The target is a NUDIX domain-containing protein from Niallia taxi.

Target sequence: MNEVFGEKVTNSHYCYRKDVYAVTLLEGKVMTVLNSHGHYFLPGGGVEVGESNLDCLAREVLEETGYTLEKAKYIGNASNYFTSLKNNPIHNDGYFYLTSIGECVQNPMETEYCMEWVDVKKSLSLLIHSHHVWAVKKAALKNL

Starting nanobody, numbered sequentially along its chain: EVQLVESGGGLVQAGGSLRLSCVASGIDFEDFSMAWYRQPPGNERDWVATILAKTTYYADSVKGRFTVSRDNAKNTLYLQMNSLEPEDTATYYCWDSNTKIWGQGTLVTVSS

This is the structural model for those sequences.
Amino acid sequence: MNEVFGEKVTNSHYCYRKDVYAVTLLEGKVMTVLNSHGHYFLPGGGVEVGESNLDCLAREVLEETGYTLEKAKYIGNASNYFTSLKNNPIHNDGYFYLTSIGECVQNPMETEYCMEWVDVKKSLSLLIHSHHVWAVKKAALKNL
Amino acid sequence: EVQLVESGGGLVQAGGSLRLSCVASGIDFEDFSMAWYRQPPGNERDWVATILAKTTYYADSVKGRFTVSRDNAKNTLYLQMNSLEPEDTATYYCWDSNTKIWGQGTLVTVSS
């Protein structure tokens, strides 16, 4: 049974999104991305048609941070139900991976995001999505 | 026991091609990246290319001249090197991100 966050409004038609996310831990910090609205996220994004989860994760990490992806171990699935800024009901079906990054090989392609290493404890209050917080906690427990 | 054995190096004229192989034993290819690095004589080891699943990455210096690929059935990583330049002269190493193990290396010499 996957974890579920947010409140699902009865009789709403939620837009389903399958997303993959990276939890990269290094020296007590987690890799995050900060958008232009000041919101912190785990690196990741939507899986495209015909794309495997791992290839999607590699693409999103490269686009958002400029780093190669070396390792990804699946750590769980969690959903978040929320209403977007455009007032669309969203079901974010997130697949989370404990990851390692390798070489920095380009500047990030998405200029709206700034990559930031954040103390794991601080990240739990900074990450905007509850299922991202859940994933960081889960990854930190496995690391113990 | 995990082992990485590189082969395919040698002497080649500038503009030529070589294909390097790295036979891996005891490694699960599908979930972990593998990479090629190179160490020019008297210099530090430089990253060349990485493959994870179907996704490939390359250093700028190899600018579409090199192609990394793998054959999971044979547990073999490949580096196809085309349009070789004297600056490509180096010992080439295979690297596994899961075990952090290096191969022994294979020497590529590109003469002008």
């Amino acid at each position: 049974m996957n974890e579920v966050f947010g409140e699902k409004v009865t009789n709403s038609h939620y837009c389903y999104r399958k997303d993959v996310y990276a939890v990269t831990l290094l020296e007590g910090k987690v890799m995050t991305v900060l958008n232009s609205h000041g919101h912190y996220f785990l690196p990741g994004g939507g899986v495209e048609v015909g794309e495997s989860n791992l290839d999607c994760l590699a693409r999103e990490v490269l686009e958002e941070t400029g780093y190669t992806l070396e390792k990804a171990k699946y750590i769980g699935n969690a959903s978040n139900y929320f209403t977007s800024l455009k007032n669309n009901p969203i079901h974010n079906d997130g697949y989370f991976y404990l990851t390692s990054i390798g070489e920095c090989v380009q500047n990030p392609m998405e200029t709206e995001y700034c990559m930031e290493w954040v103390d794991v404890k601080k990240s739990l209050s900074l990450l905007i999505h509850s299922h991202h917080v859940w994933a960081v906690k889960k990854a930190a427990l496995k690391n113990l | 026991e995990v082992q990485l054995v590189e082969s395919g190096g040698g002497l080649v004229q500038a503009g030529g091609s070589l294909r390097l192989s790295c036979v891996a034993s005891g490694i699960d290819f599908e979930d972990f990246s593998m990479a090629w690095y190179r160490q020019p004589p008297g210099n530090e080891r430089d990253w060349v290319a990485t493959i994870l699943a179907k996704t490939t990455y390359y250093a700028d210096s190899v600018k579409g001249r090199f192609t990394v690929s793998r054959d999971n059935a044979k547990n073999t990583l490949y580096l196809q090197m085309n349009s070789l330049e004297p600056e490509d002269t180096a010992t080439y190493y295979c690297w596994d991100s899961n075990t952090k193990i290096w191969g022994q290396g294979t020497l590529v010499t590109v003469s002008s």

All structures and binding outcomes here are computed predictions, not assay measurements.

## Step 1: Positions 32 and 97

The edits are Phe32→His in the binder's CDR1 and Ser97→Phe in CDR3. In the starting design, our first reference, Phe32 rests against target Lys71, while Ser97 touches target Glu70 and hydrogen-bonds to its backbone. Together the edits are predicted to reduce affinity sharply. The variant cannot be placed reliably. Phenylalanine lacks serine's hydroxyl and may crowd Glu70, but either edit could be responsible.

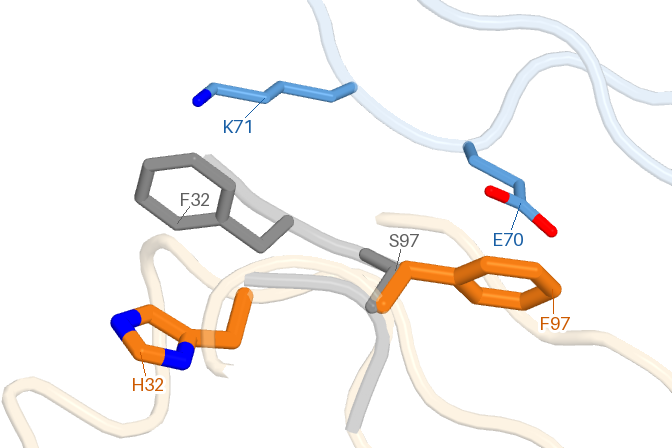
Ser97→Phe and Phe32→His overlaid on the reference pose near target Glu70 and Lys71, with old side chains gray, new ones orange and target residues blue. Each close-up shows one of several predicted models, with close polar atoms joined by dashes; only those that persist from model to model count as bonds in the text.

## Step 2: Position 31

Asp31→Glu lengthens a CDR1 residue that only grazes target Leu54, Lys71 and Ala72. Carrying it, the binder is predicted to bind much like the reference. Glu31 meets target Lys73 and forms a backbone-to-backbone hydrogen bond with Ala72, but these contacts bring no evident gain, and Asp31 stays.

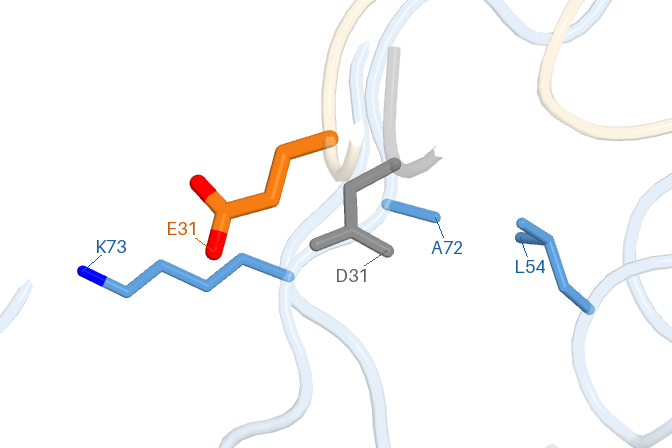
Asp31→Glu with target Leu54, Ala72 and Lys73.

## Step 3: Position 53

Ala53→Tyr enlarges a CDR2 residue that sits against Leu54 in a target helix. Relative to the reference, predicted binding deteriorates greatly. No dependable complex emerges, perhaps because a space suited to a methyl group cannot hold a ring.

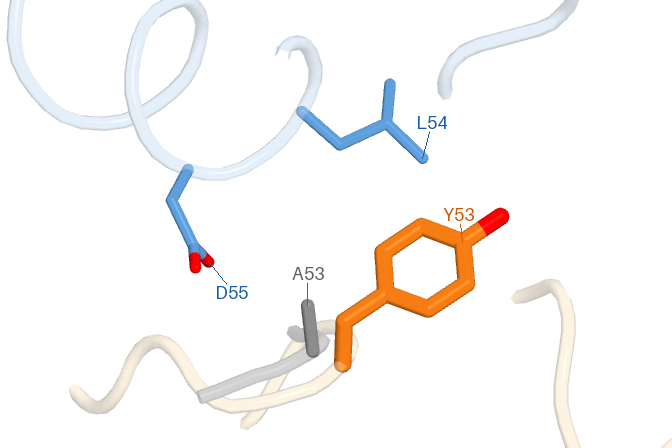
Ala53→Tyr beside target Leu54 and Asp55.

## Step 4: Positions 32 and 57

Phe32→Val accompanies Tyr57→Trp in CDR2. Phe32 touches target Lys71; Tyr57 lies against target Leu62 and Thr68 and hydrogen-bonds to the backbone of Leu69. What the pair does to modelled binding is weaken it. The variant's placement is uncertain. Valine may be too short to cover Lys71, or tryptophan too broad for its site.

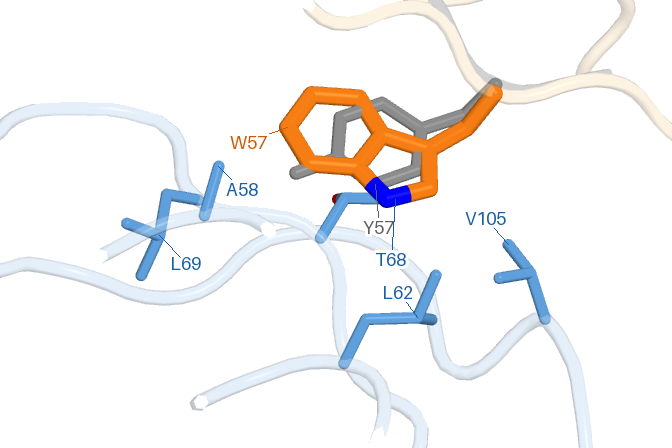
Tyr57→Trp among target Ala58, Leu62, Thr68, Leu69 and Val105.

## Step 5: Positions 30 and 57

Glu30→Asp shortens a CDR1 residue that brushes target Leu54, and Tyr57→Arg replaces the ring beside target Leu62 and Thr68. Put simply, the binder is expected to stick far less tightly. Its position is unresolved. Arginine may bring unwelcome charge to a largely nonpolar patch, though Asp30 could also contribute.

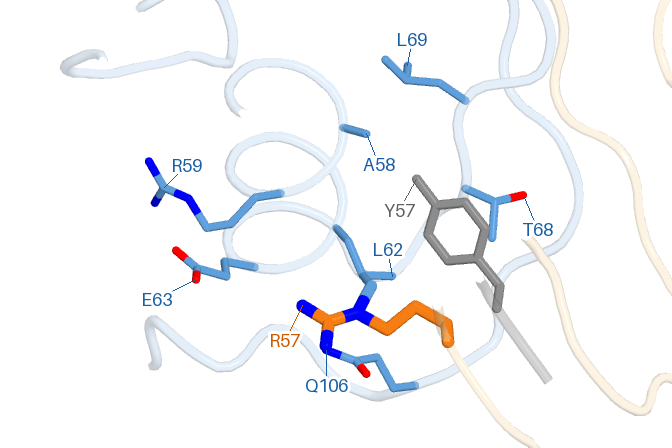
Tyr57→Arg with target Ala58, Arg59, Leu62, Glu63, Thr68, Leu69 and Gln106.

## Step 6: Positions 32 and 54

Phe32→Tyr adds a hydroxyl to the ring on target Lys71. Lys54→Ser shortens a CDR2 residue whose backbone hydrogen-bonds to target Asp55. The likely effect is stronger predicted binding, and this variant becomes the reference.

Tyr32 keeps the Lys71 contact, and Ser54 hydrogen-bonds to Asp55. Binder Asp31 gains contact with target Lys73, while binder Thr55 loses its backbone bond to Asp55. A small hydroxyl may suit that carboxylate, but neither edit is tested alone.

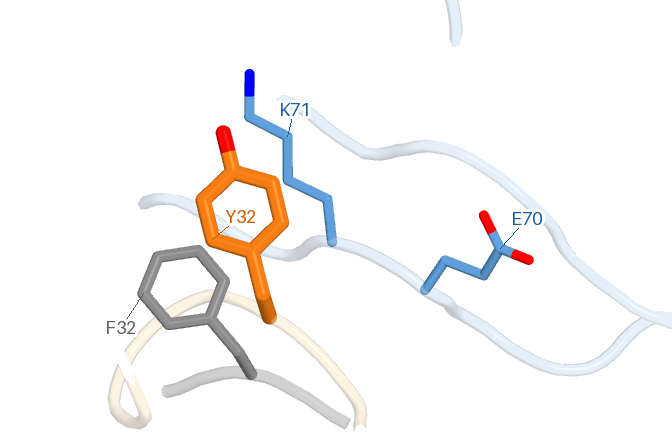
Phe32→Tyr beside target Glu70 and Lys71.

## Step 7: Position 57

Tyr57→Met replaces a ring that, in the new reference, touches target Thr68 and hydrogen-bonds to the Leu69 backbone. In the modelled complex, this edit enhances affinity, and it is carried forward.

Met57 gives up the hydrogen bond but contacts target Ala58, Leu62 and Thr68. Binder Ser33 now bonds to the Leu69 backbone, and binder Trp47 and Thr50 gain contact with Thr68. Binder Asp31 loses its contacts with target Ala72 and Lys73, and binder Tyr37 its bond to target Glu103. The flexible, nonpolar chain probably fits the helix face well enough to outweigh these losses.

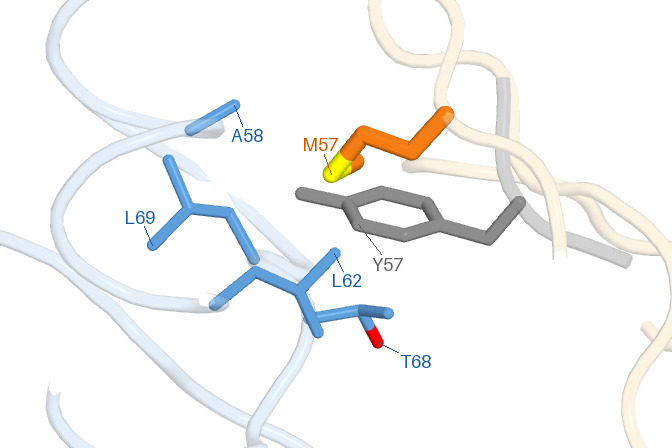
Tyr57→Met among target Ala58, Leu62, Thr68 and Leu69.

## Step 8: Positions 32 and 33

Tyr32→Arg and Ser33→Met alter neighbors in CDR1. Tyr32 rests on target Lys71; Ser33 touches target Glu70 and hydrogen-bonds to the backbones of Leu69 and Glu70. With both edits, the binder is predicted to bind far worse than the reference. No trustworthy arrangement is found. Arginine may repel Lys71, and methionine may push the two backbones apart.

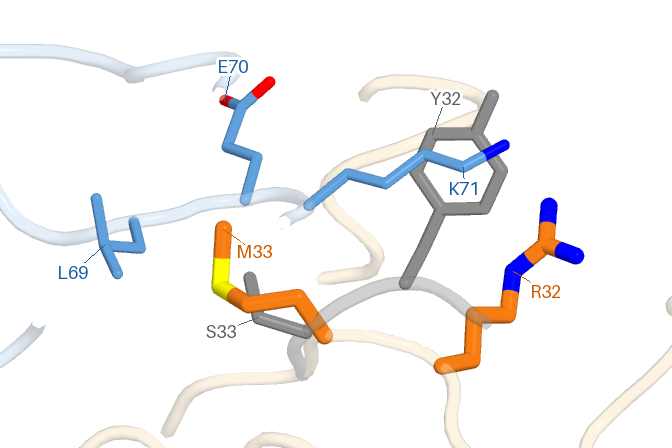
Ser33→Met and Tyr32→Arg overlaid on the reference pose near target Leu69, Glu70 and Lys71.

## Step 9: Position 33

Ser33→Gly removes the side chain beside target Leu69 and Glu70. Against the reference, computed binding deteriorates severely, and the variant has no reliable placement. Glycine can still form backbone bonds, so the likely costs are the missing hydroxyl and a looser loop.

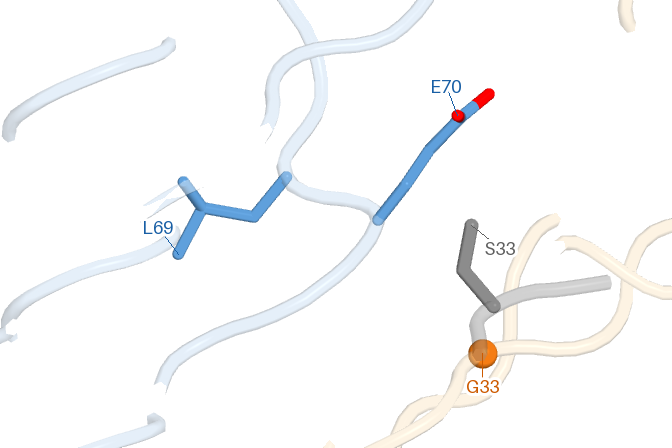
Ser33→Gly beside target Leu69 and Glu70.

## Step 10: Positions 32 and 55

Tyr32→His shrinks the ring on target Lys71. Thr55→Leu replaces a CDR2 residue that touches target Leu54 and hydrogen-bonds to target Asp55. These edits greatly weaken predicted binding. The complex is poorly defined. Leucine has no hydroxyl to offer Asp55, but histidine, also present in step 1, may share the blame.

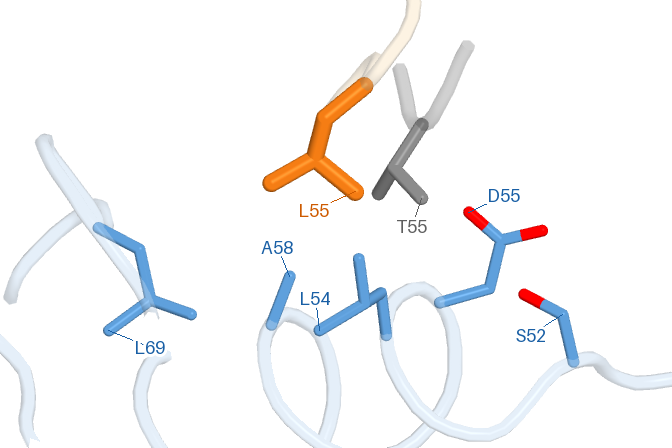
Thr55→Leu with target Ser52, Leu54, Asp55, Ala58 and Leu69.

## Step 11: Positions 32 and 57

Tyr32→Trp enlarges the ring on target Lys71, and Met57→Leu changes the chain against target Ala58, Leu62 and Thr68. The pair is expected to make the binder stick more tightly, and both edits enter the reference.

Trp32 spans target Glu70 and Lys71. Leu57 keeps Ala58 and Leu62, although it and binder Thr50 lose their close contact with Thr68. The indole may cover more of the target strand, and the less flexible leucine may cost less to immobilize. Their contributions cannot be separated.

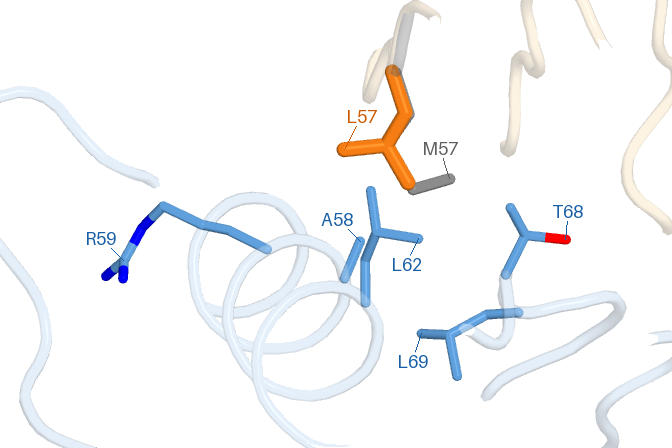
Met57→Leu among target Ala58, Arg59, Leu62, Thr68 and Leu69.

## Step 12: Positions 31 and 100

Asp31→Gly trims a residue in slight contact with target Glu70 and Lys71. Lys100→Thr replaces a CDR3 residue that forms a salt bridge with Glu70. The likely effect is much weaker modelled binding. The binder's location is uncertain. Losing the salt bridge is a plausible cause, though glycine could also unsettle CDR1.

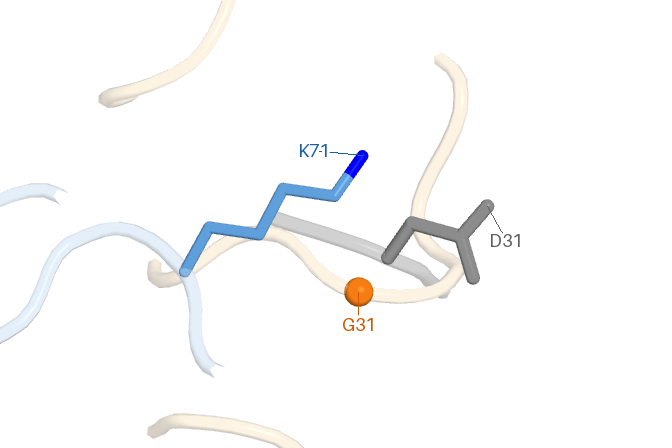
Asp31→Gly near target Lys71.

## Step 13: Position 50

Thr50→Asp adds charge to a CDR2 residue that skims target Thr68 and Leu69. For the complex, this edit is predicted to reduce affinity steeply. No convincing fit appears. A carboxylate may be costly to bury here, particularly near target Glu70.

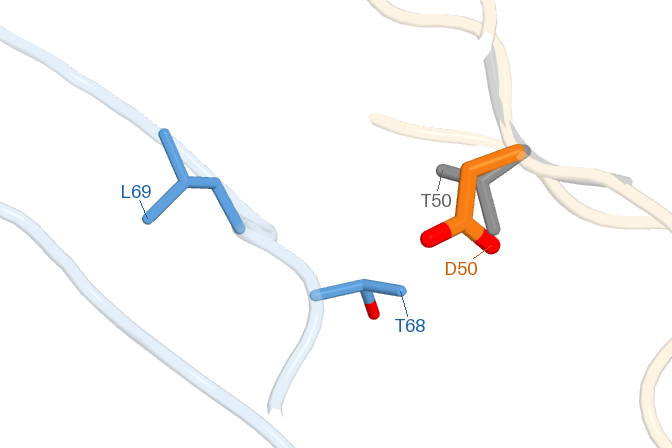
Thr50→Asp overlaid on the reference pose near target Thr68 and Leu69.

## Step 14: Position 50 again

Thr50→Ser removes a methyl group from the same residue beside target Thr68 and Leu69. Carrying it, the binder is predicted to bind worse than the reference. Ser50 grazes only Thr68, while binder Leu52 gains contact with target Glu70. These small shifts explain little; threonine's methyl may fill space or steady the loop.

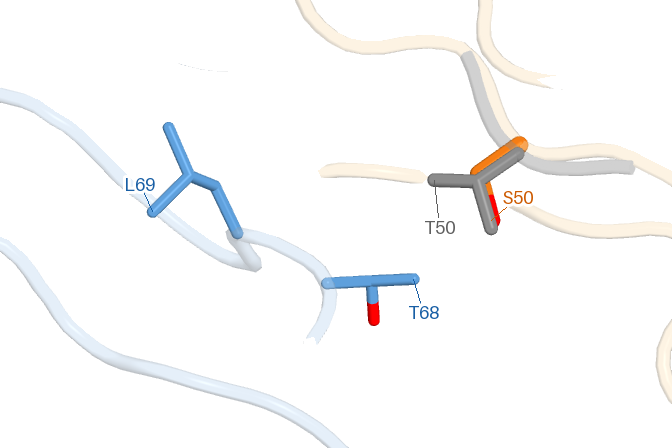
Thr50→Ser beside target Thr68 and Leu69.

## Step 15: Positions 57 and 97

Leu57→Ile changes the branching of the residue against target Ala58 and Leu62, and Ser97→Val replaces the serine touching target Glu70. Relative to the reference, predicted binding falls sharply. The variant cannot be positioned with confidence. Both new side chains branch near the backbone and may fit poorly, and valine also removes a hydroxyl beside an acid.

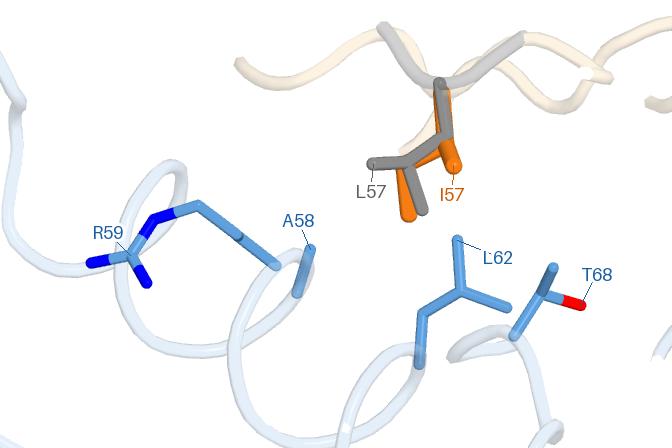
Leu57→Ile overlaid on the reference pose near target Ala58, Arg59, Leu62 and Thr68.

## What the target wants

The best design is the step 11 variant, which differs from the start by Phe32→Trp, Lys54→Ser and Tyr57→Leu. It is predicted to bind far better than the start, with moderate confidence in its interface.

Final sequence: EVQLVESGGGLVQAGGSLRLSCVASGIDFEDWSMAWYRQPPGNERDWVATILASTTLYADSVKGRFTVSRDNAKNTLYLQMNSLEPEDTATYYCWDSNTKIWGQGTLVTVSS

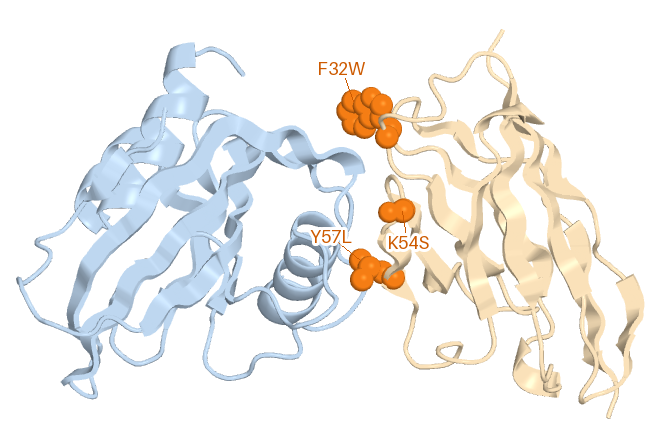
The final complex, with the target pale blue, the binder pale orange and side chains that differ from the start as orange spheres.

Along the target strand at Glu70 and Lys71, the predictions favor a large aromatic at binder position 32, serine at 33 to bond with the target backbone, and Ser97 and Lys100 beside Glu70. On the target helix, they favor methionine or leucine at binder position 57 against Ala58 and Leu62, and Thr55 bonding to Asp55. Binder Leu52 and Trp47, never varied, add packing against target Leu54 and Val105, respectively. Binder Ser54 arrives with a predicted gain but is not among the final contacts.

The clearest things to avoid in the binder, each tested alone, are glycine at 33, tyrosine at 53, and aspartate or serine in place of Thr50. Paired edits more tentatively disfavor histidine, valine or arginine at 32, tryptophan, arginine or isoleucine at 57, nonpolar replacements at 33, 55 or 97, and loss of the charge at 100.